# Mutations in a nanobody designed against a Paenibacillus sigma factor

The target is a sigma-70 family RNA polymerase sigma factor from Paenibacillus.

Target sequence: MKLESDVIKAQAGDRHAFVLLMRSIETDMYGMAYSILQNDDDCADALQETMIQAYQSLSSLREPKFFKTWIFRILINKCNQIHRKRKATVDMASLHYEPSVSGDEYGQVELRQVVDQLDESMRVVVTLRYFQDMQIREISDCLDISESAVKTRLHRARKALINMLQYSGEGKAKLNESY

Starting nanobody, numbered sequentially along the chain: EVQLQASGGGLVQAGGSLRLSCAASGRTDVPYSMAWFRQAPGKEREFVTAINEVDGSTSYTDSVKGRFTISRDNAKNTVYLEMNSLKPEDTAVYYCATPQLLLRWRFFTPKRASYWGQGTQVTVSS

Folding the sequences together gives this model.
Amino acid sequence: MKLESDVIKAQAGDRHAFVLLMRSIETDMYGMAYSILQNDDDCADALQETMIQAYQSLSSLREPKFFKTWIFRILINKCNQIHRKRKATVDMASLHYEPSVSGDEYGQVELRQVVDQLDESMRVVVTLRYFQDMQIREISDCLDISESAVKTRLHRARKALINMLQYSGEGKAKLNESY
Amino acid sequence: EVQLQASGGGLVQAGGSLRLSCAASGRTDVPYSMAWFRQAPGKEREFVTAINEVDGSTSYTDSVKGRFTISRDNAKNTVYLEMNSLKPEDTAVYYCATPQLLLRWRFFTPKRASYWGQGTQVTVSS
Repeated sequence: MKLESDVIKAQAGDRHAFVLLMRSIETDMYGMAYSILQNDDDCADALQETMIQAYQSLSSLREPKFFKTWIFRILINKCNQIHRKRKATVDMASLHYEPSVSGDEYGQVELRQVVDQLDESMRVVVTLRYFQDMQIREISDCLDISESAVKTRLHRARKALINMLQYSGEGKAKLNESY
Repeated sequence: EVQLQASGGGLVQAGGSLRLSCAASGRTDVPYSMAWFRQAPGKEREFVTAINEVDGSTSYTDSVKGRFTISRDNAKNTVYLEMNSLKPEDTAVYYCATPQLLLRWRFFTPKRASYWGQGTQVTVSS
């Protein structure tokens, strides 16, 4: 894959390769950031901070093939920092509420919309496993938690999703395909 | 650090043209795009246009599409803004800036720019 070649060139200081590398993964990074932050402006901040740190520390990545897991770990850490600041602000304001979701398109609800309703810890592991196609060990590395904890969170998330999607048949099929 | 020198502003009648220049010197630790922002009296700075250092891709705010053209001369490390069919609402101080890295042009905000040039005044009379 050209991804590893661009990692090697970027590690050697090739600025063009670094920008191409960032472009190649930016959609995946944005989707991951959004699953944590659910705010476009915060996602832009997280991705910019992630790219800056990646540029400064990419030479420390010993095996280019682990680039995606490596940069996602950085991204998730940046998202958590922003999320902690955002959570404190919302708590002070005491104004954050969620209106009832309309049921008029419930039978056409996409899986991602249902995933967005999960608690953050479940939403994050579901996104990594099913939308980013990461293995349990990679998720464990990204989140800095044990593989056992990853499996537990995925199990809980799967049960919650099946419960939410009983009124829509399409989500059950996807969840039953995976661990 | 990057030093940015913007020039080329002036007074022009509606329908006229101007060419702004932004010369960059020095180094940055991170690849970047070059962008133009503008600030009309009493308003916040707003994004106008940007050009990517690597692939030359460009973005324009809707109000200037078709009238403004951004280009880059890599040999001179200079970015140009050709402004045609100027309108009184284009009157503003124009700033060149370099954000470090950006994913999408709609996220070009003053908050995310790391280095700024001095502004150049553009005044369009009716």

All structures and binding changes described here are computed, reflecting how a model rates each variant's interface, and none is measured.

## Trial 1: P31E/R112F

P31E/R112F is expected to hurt binding relative to the starting design, which remains the parent sequence. In CDR1, Pro31 rests against target Arg15, Phe18 and Tyr55. In CDR3, Arg112 forms salt bridges with target Asp41 and Asp45. The variant cannot be placed reliably. Removing a positive charge from this acidic patch is a plausible cause, as is putting glutamate beside aromatic rings, but the two effects cannot be separated.

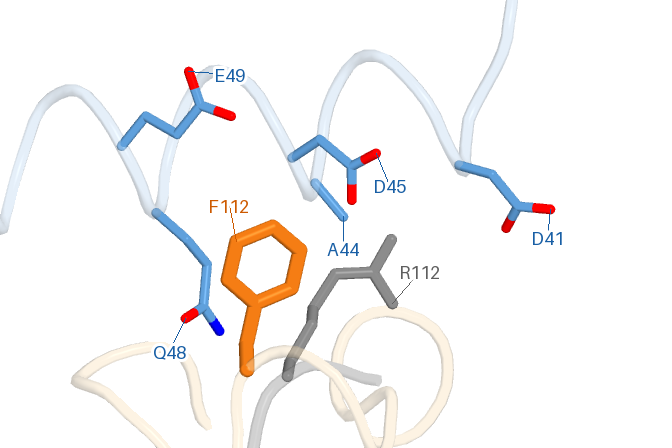
R112F near target Asp41, Ala44, Asp45 and Gln48, with the old side chain gray, the new one orange and target residues blue. Here and below, any dashes link polar atoms that lie close in one sampled model; the discussion ignores those that don't recur across predictions.

## Trial 2: L101F/F107I

With L101F/F107I, predicted binding is reduced. Both CDR3 residues make nonpolar contacts in the parent sequence, Leu101 with target Met51 and Phe107 with target Tyr30 and Ala44. The replacements are also hydrophobic, yet no dependable binding mode emerges, suggesting that shape matters at one or both positions.

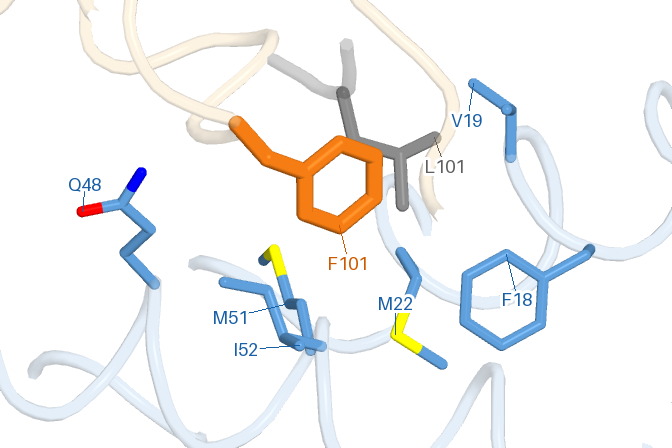
L101F among target Phe18, Met22, Gln48, Met51 and Ile52.

## Trial 3: L103F

L103F is computed to be favorable and becomes the parent sequence. Leu103 in CDR3 lies against target Leu47 and Met51. Phenylalanine instead reaches target Val19, Met22, Arg23 and Glu26, and a backbone hydrogen bond links it to Glu26. The neighboring nanobody residue Leu102 gains contact with target Ala44 and Leu47. The broader ring probably lets the loop cover more of the helical surface, including the nonpolar stems of charged side chains.

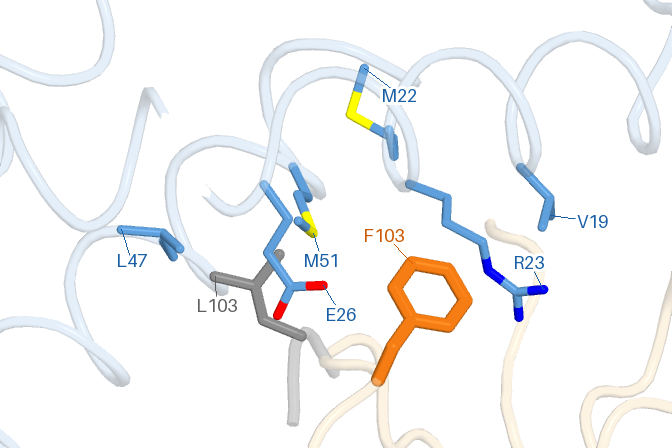
L103F with target Val19, Met22, Arg23, Glu26, Leu47 and Met51.

## Trial 4: N52S/F103L

The modelled interaction gets much weaker with N52S/F103L, which is discarded. Restoring leucine removes the ring that spans target Val19, Met22, Arg23 and Glu26, while Asn52 in CDR2 only grazes target Val19. The variant's position is uncertain. Because the starting design has a defined interface with Leu103, N52S may share responsibility, although it is not tested alone.

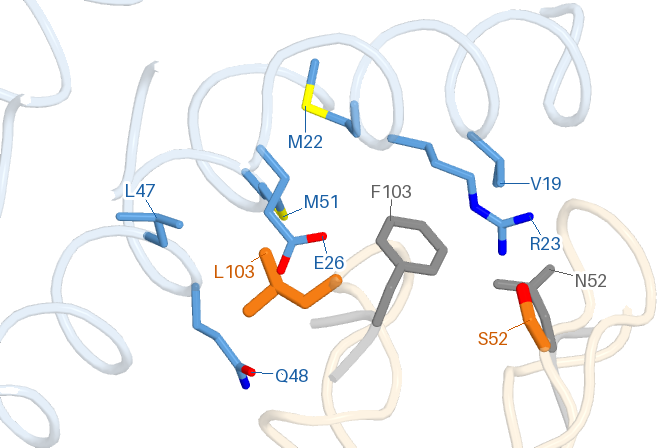
F103L/N52S laid onto the parent sequence's pose, near target Val19, Met22, Arg23 and Met51.

## Trial 5: T28P

T28P is predicted to bind more weakly. Threonine and proline at this CDR1 position both make only marginal contact with target Arg15, but their neighbors change. The backbone hydrogen bond of nanobody Asp29 switches from target Tyr55 to target Arg15, and nanobody Arg27 comes close to that same arginine. Proline's constrained backbone may reshape the loop at the cost of repulsion between like charges.

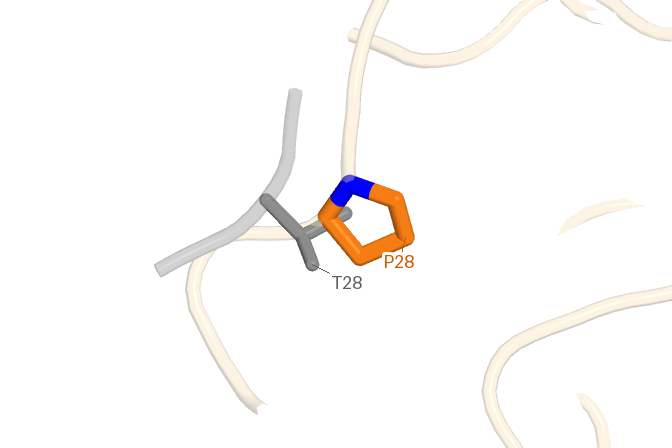
T28P, with no target residue close enough to be drawn.

## Trial 6: R104L

R104L is computed to be strongly unfavorable. Arg104 in CDR3 hydrogen-bonds to target Thr27, and the leucine variant has no trustworthy placement. A shorter, nonpolar side chain cannot supply that bond and is presumably a poor match for a site next to target Glu26.

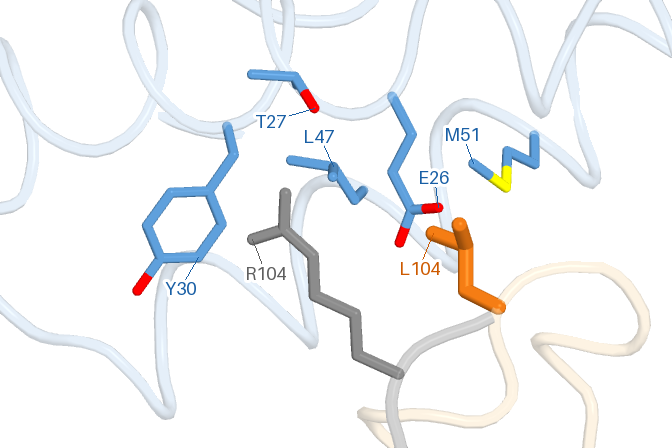
R104L laid onto the parent sequence's pose, near target Glu26, Thr27 and Tyr30.

## Trial 7: L101T/F103T

Predicted binding is greatly reduced by L101T/F103T. In the parent sequence, Leu101 sits against target Gln48, Met51 and Ile52, while Phe103 covers the patch around target Val19 and Met22. With threonine at both positions, the model finds no convincing complex. These small, polar side chains probably leave too much hydrophobic surface uncovered, though their individual contributions are unknown.

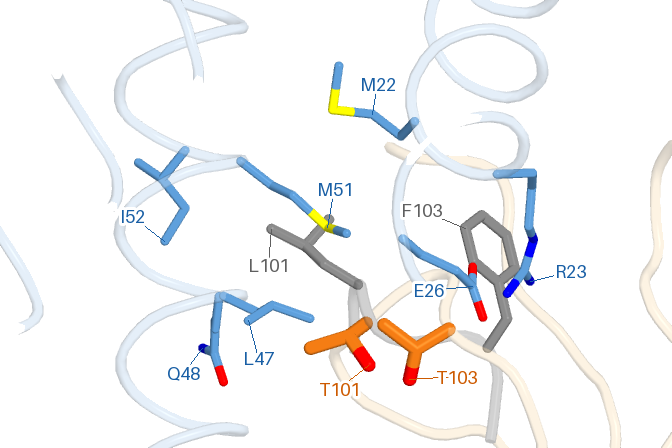
F103T/L101T beside target Met22, Arg23, Gln48, Met51 and Ile52.

## Trial 8: V30G/R104K

V30G/R104K is expected to hurt binding. In CDR1, Val30 packs against target Tyr55, which glycine scarcely reaches, and nanobody Asp29 loses its backbone hydrogen bond to the same tyrosine. Lys104 keeps the positive charge but gives up arginine's hydrogen bond to target Thr27, lying against target Tyr106 instead. The complex remains defined, and either loop could account for the decline.

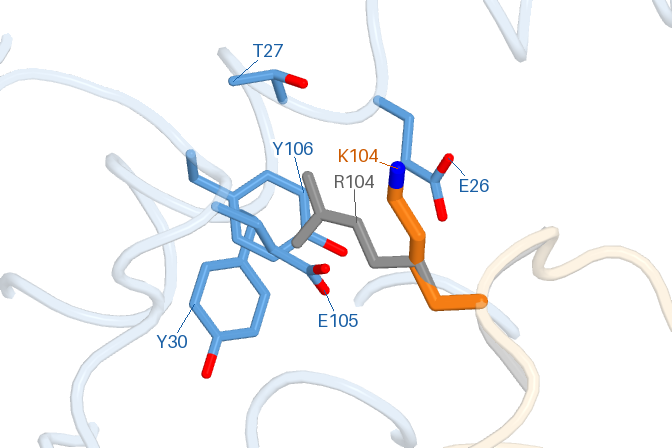
R104K with target Glu26, Thr27, Tyr30, Glu105 and Tyr106.

## Trial 9: D29W/V54T

D29W/V54T is predicted to bind far more weakly. Asp29 provides the backbone hydrogen bond to target Tyr55, and Val54 in CDR2 nestles against target Arg15, His16 and Val19. The variant's contacts cannot be assigned with confidence. Tryptophan might crowd CDR1, or threonine's hydroxyl might suit the CDR2 site less well than the methyl it replaces.

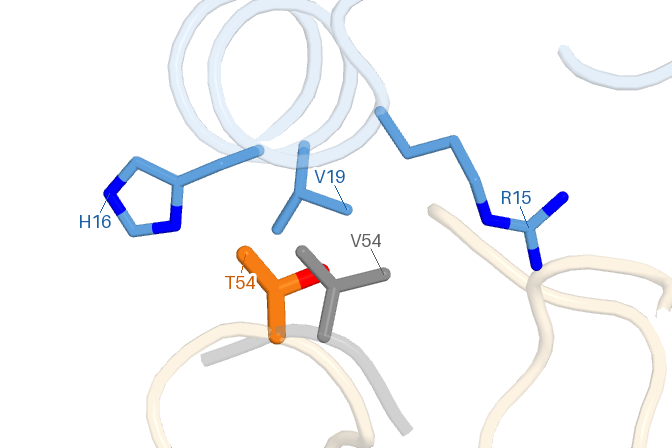
V54T laid onto the parent sequence's pose, beside target Arg15, His16 and Val19.

## Trial 10: V30S

V30S is computed to be highly unfavorable. Serine lacks the branched hydrocarbon with which Val30 meets target Tyr55, and the model no longer settles on a binding mode. Lost nonpolar packing is a likely contributor, but the contacts do not explain why the glycine-containing variant of trial 8 fares less badly.

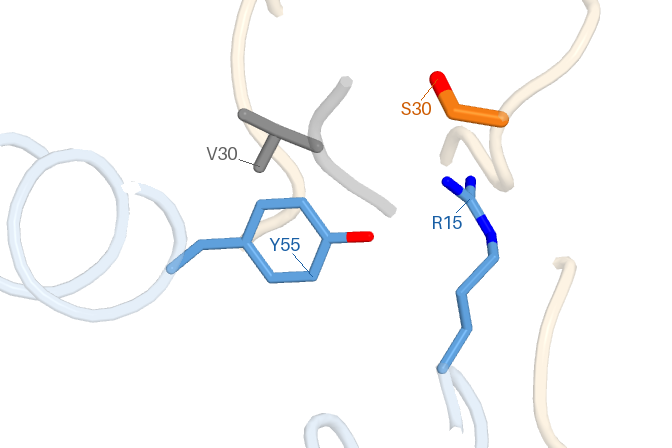
V30S laid onto the parent sequence's pose, near target Arg15 and Tyr55.

## Trial 11: F103E

With F103E, the modelled interaction gets markedly weaker. The Phe103 ring lies over target Val19, Met22, Arg23 and Glu26, whereas the glutamate variant has no reliable orientation. Although target Arg23 offers a potential charge partner, burying a carboxylate beside valine, methionine and another glutamate would probably cost more than such a pairing returns.

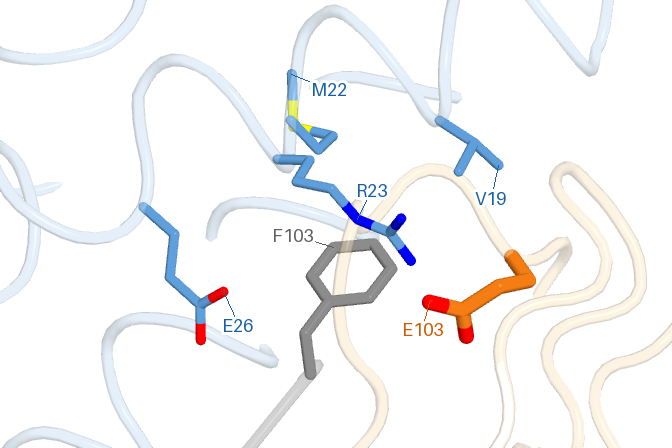
F103E laid onto the parent sequence's pose, with target Val19, Met22, Arg23 and Glu26.

## Trial 12: R112D

R112D is expected to hurt binding severely. Besides its salt bridges to target Asp41 and Asp45, Arg112 hydrogen-bonds to the Asp41 backbone and lies along target Ala44 and Gln48. No credible complex is obtained with aspartate. Its short, negative side chain would exchange attraction for repulsion, so this single mutation supports the need for a long, positive residue here.

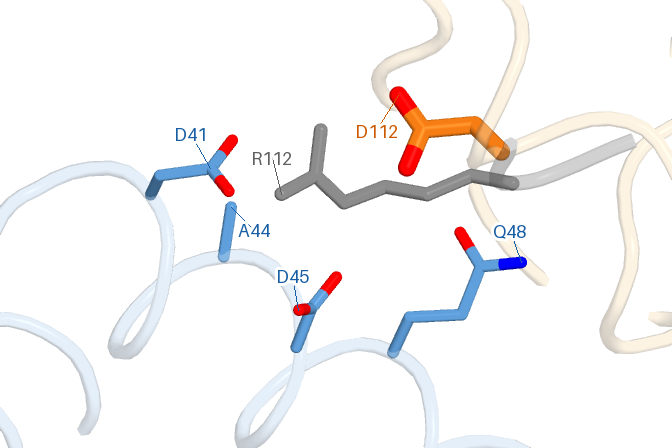
R112D laid onto the parent sequence's pose, near target Asp41, Ala44, Asp45 and Gln48.

## Trial 13: L102Y

Predicted binding is sharply reduced by L102Y. Leu102 in CDR3 fits against target Ala44, Leu47 and Met51, but with tyrosine the arrangement of the two proteins is uncertain. This nonpolar site may lack room for a rigid ring tipped with a hydroxyl, even though the adjacent position benefits from an aromatic residue.

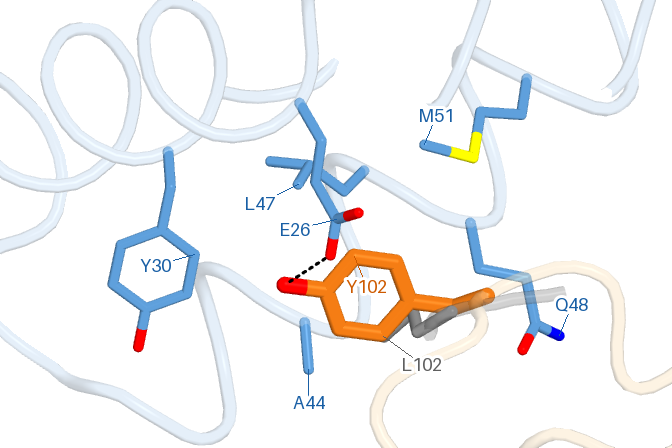
L102Y among target Tyr30, Ala44, Leu47, Gln48 and Met51.

## Trial 14: V30W

V30W is predicted to bind much more weakly. Tryptophan offers more nonpolar surface than the valine that contacts target Tyr55, yet the variant cannot be docked convincingly. The indole may simply be too bulky. Together with V30S, this suggests that the position needs a hydrophobic side chain of modest size.

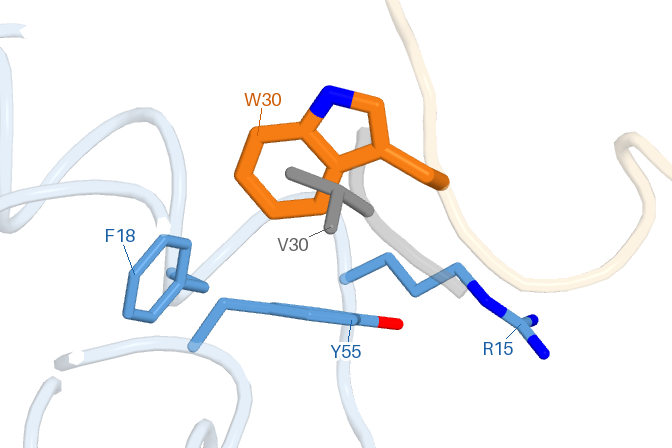
V30W near target Arg15, Phe18 and Tyr55.

## Trial 15: L101T/R112Y

The modelled interaction gets far weaker with L101T/R112Y, and the variant's placement is unresolved. Threonine shortens the side chain facing target Met51 and Ile52. Tyrosine can donate a hydrogen bond but cannot replace the salt bridges from Arg112 to target Asp41 and Asp45. Both changes plausibly contribute.

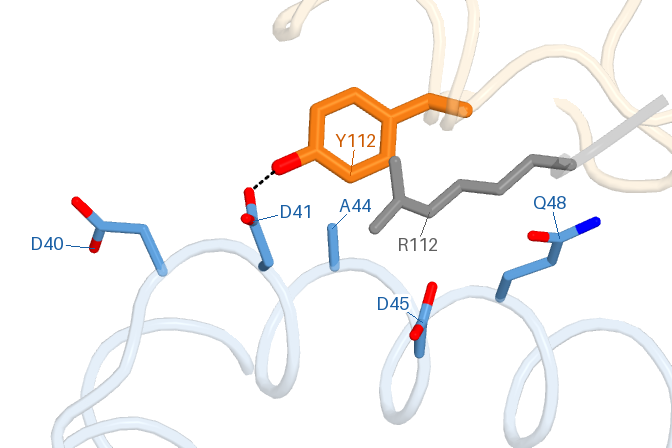
R112Y with target Asp40, Asp41, Ala44, Asp45 and Gln48.

## Trial 16: D29L

D29L is computed to be unfavorable, so the L103F design remains the parent sequence. Leucine preserves the hydrogen bond to target Tyr55, as is reasonable for a bond made through the backbone. However, nanobody Lys111 in CDR3 loses its salt bridge to target Asp41. This may reflect a small shift of the whole nanobody, since the local contacts do not explain the result.

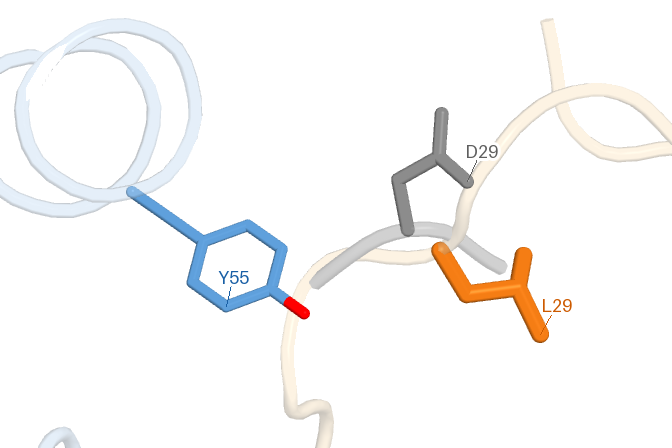
D29L beside target Tyr55.

## Trial 17: P99I/Q100N

Predicted binding is greatly improved by P99I/Q100N, and both CDR3 mutations are retained. Isoleucine, like proline before it, only brushes target Gln48. Gln100 has no persistent target contact, whereas Asn100 forms a backbone hydrogen bond with target Gln48 and packs against target Ile52.

Elsewhere, nanobody Leu101 gains target Phe18, Phe103 gains target Met51, and Asp29 adds a backbone hydrogen bond to target Arg15. Nanobody Leu102 gives up target Ala44 and Met51. Removing proline's constraint and shortening its neighbor may let the loop seat itself better, but neither mutation can be credited individually.

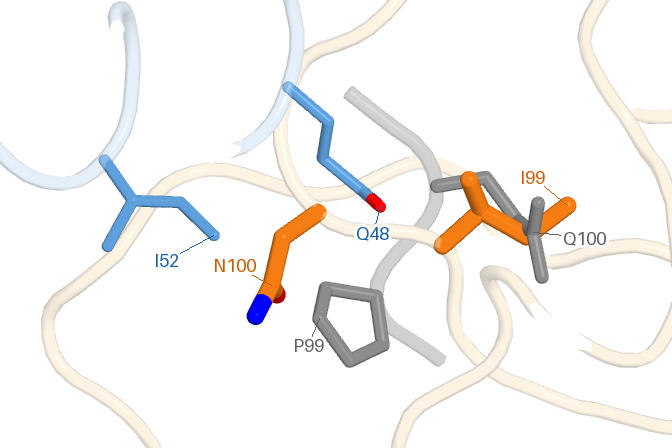
Q100N/P99I with target Gln48 and Ile52.

## The final design: P99I/Q100N/L103F

The best design overall combines L103F with P99I/Q100N. It is predicted to bind much more tightly than the starting nanobody, and its interface is modelled with confidence.

Final sequence: EVQLQASGGGLVQAGGSLRLSCAASGRTDVPYSMAWFRQAPGKEREFVTAINEVDGSTSYTDSVKGRFTISRDNAKNTVYLEMNSLKPEDTAVYYCATINLLFRWRFFTPKRASYWGQGTQVTVSS

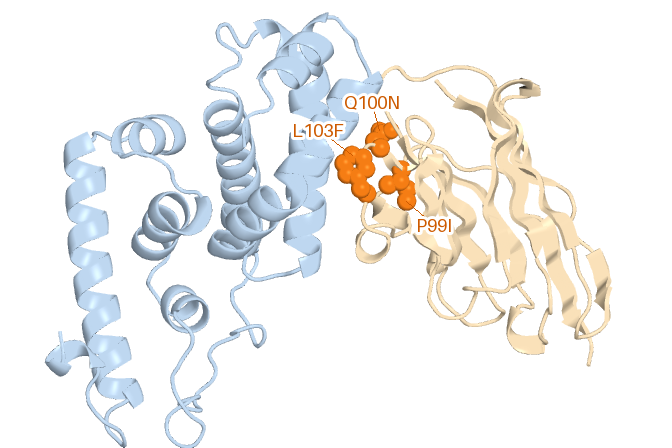
The final complex, with the target pale blue, the nanobody pale orange and side chains that differ from the start shown as orange spheres.

## What this target asks of a binder

The predictions favor a hydrophobic CDR3 segment lying across the target's helices. Nanobody Leu101 covers target Phe18, Met51 and Ile52, Leu102 meets target Leu47 and Gln48, and Phe107 rests on target Tyr30 and Ala44. Position 103 does best with phenylalanine, which spans target Val19, Met22, Arg23 and Met51. Just before this segment, Ile99 and Asn100 are favored as a pair.

Around this center, the predictions favor complementary charges. Nanobody Lys111 and Arg112 pair with target Asp41 and Asp45, and Arg104 engages target Glu26 and Thr27. In CDR2, Glu53 and Asp55 pair with target Arg15 and Arg23, respectively, although neither is tested by mutation. CDR1 appears to need a compact hydrophobic residue at position 30 and a backbone that holds Asp29 against target Tyr55.

The changes to avoid, on these predictions, are replacing either Arg104 or Arg112, introducing small polar or acidic residues into the hydrophobic center, and placing proline at 28 or leucine at 29. Added bulk is favored only selectively: phenylalanine is expected to help at 103, whereas tyrosine at 102 and tryptophan at 30 are expected to hurt considerably.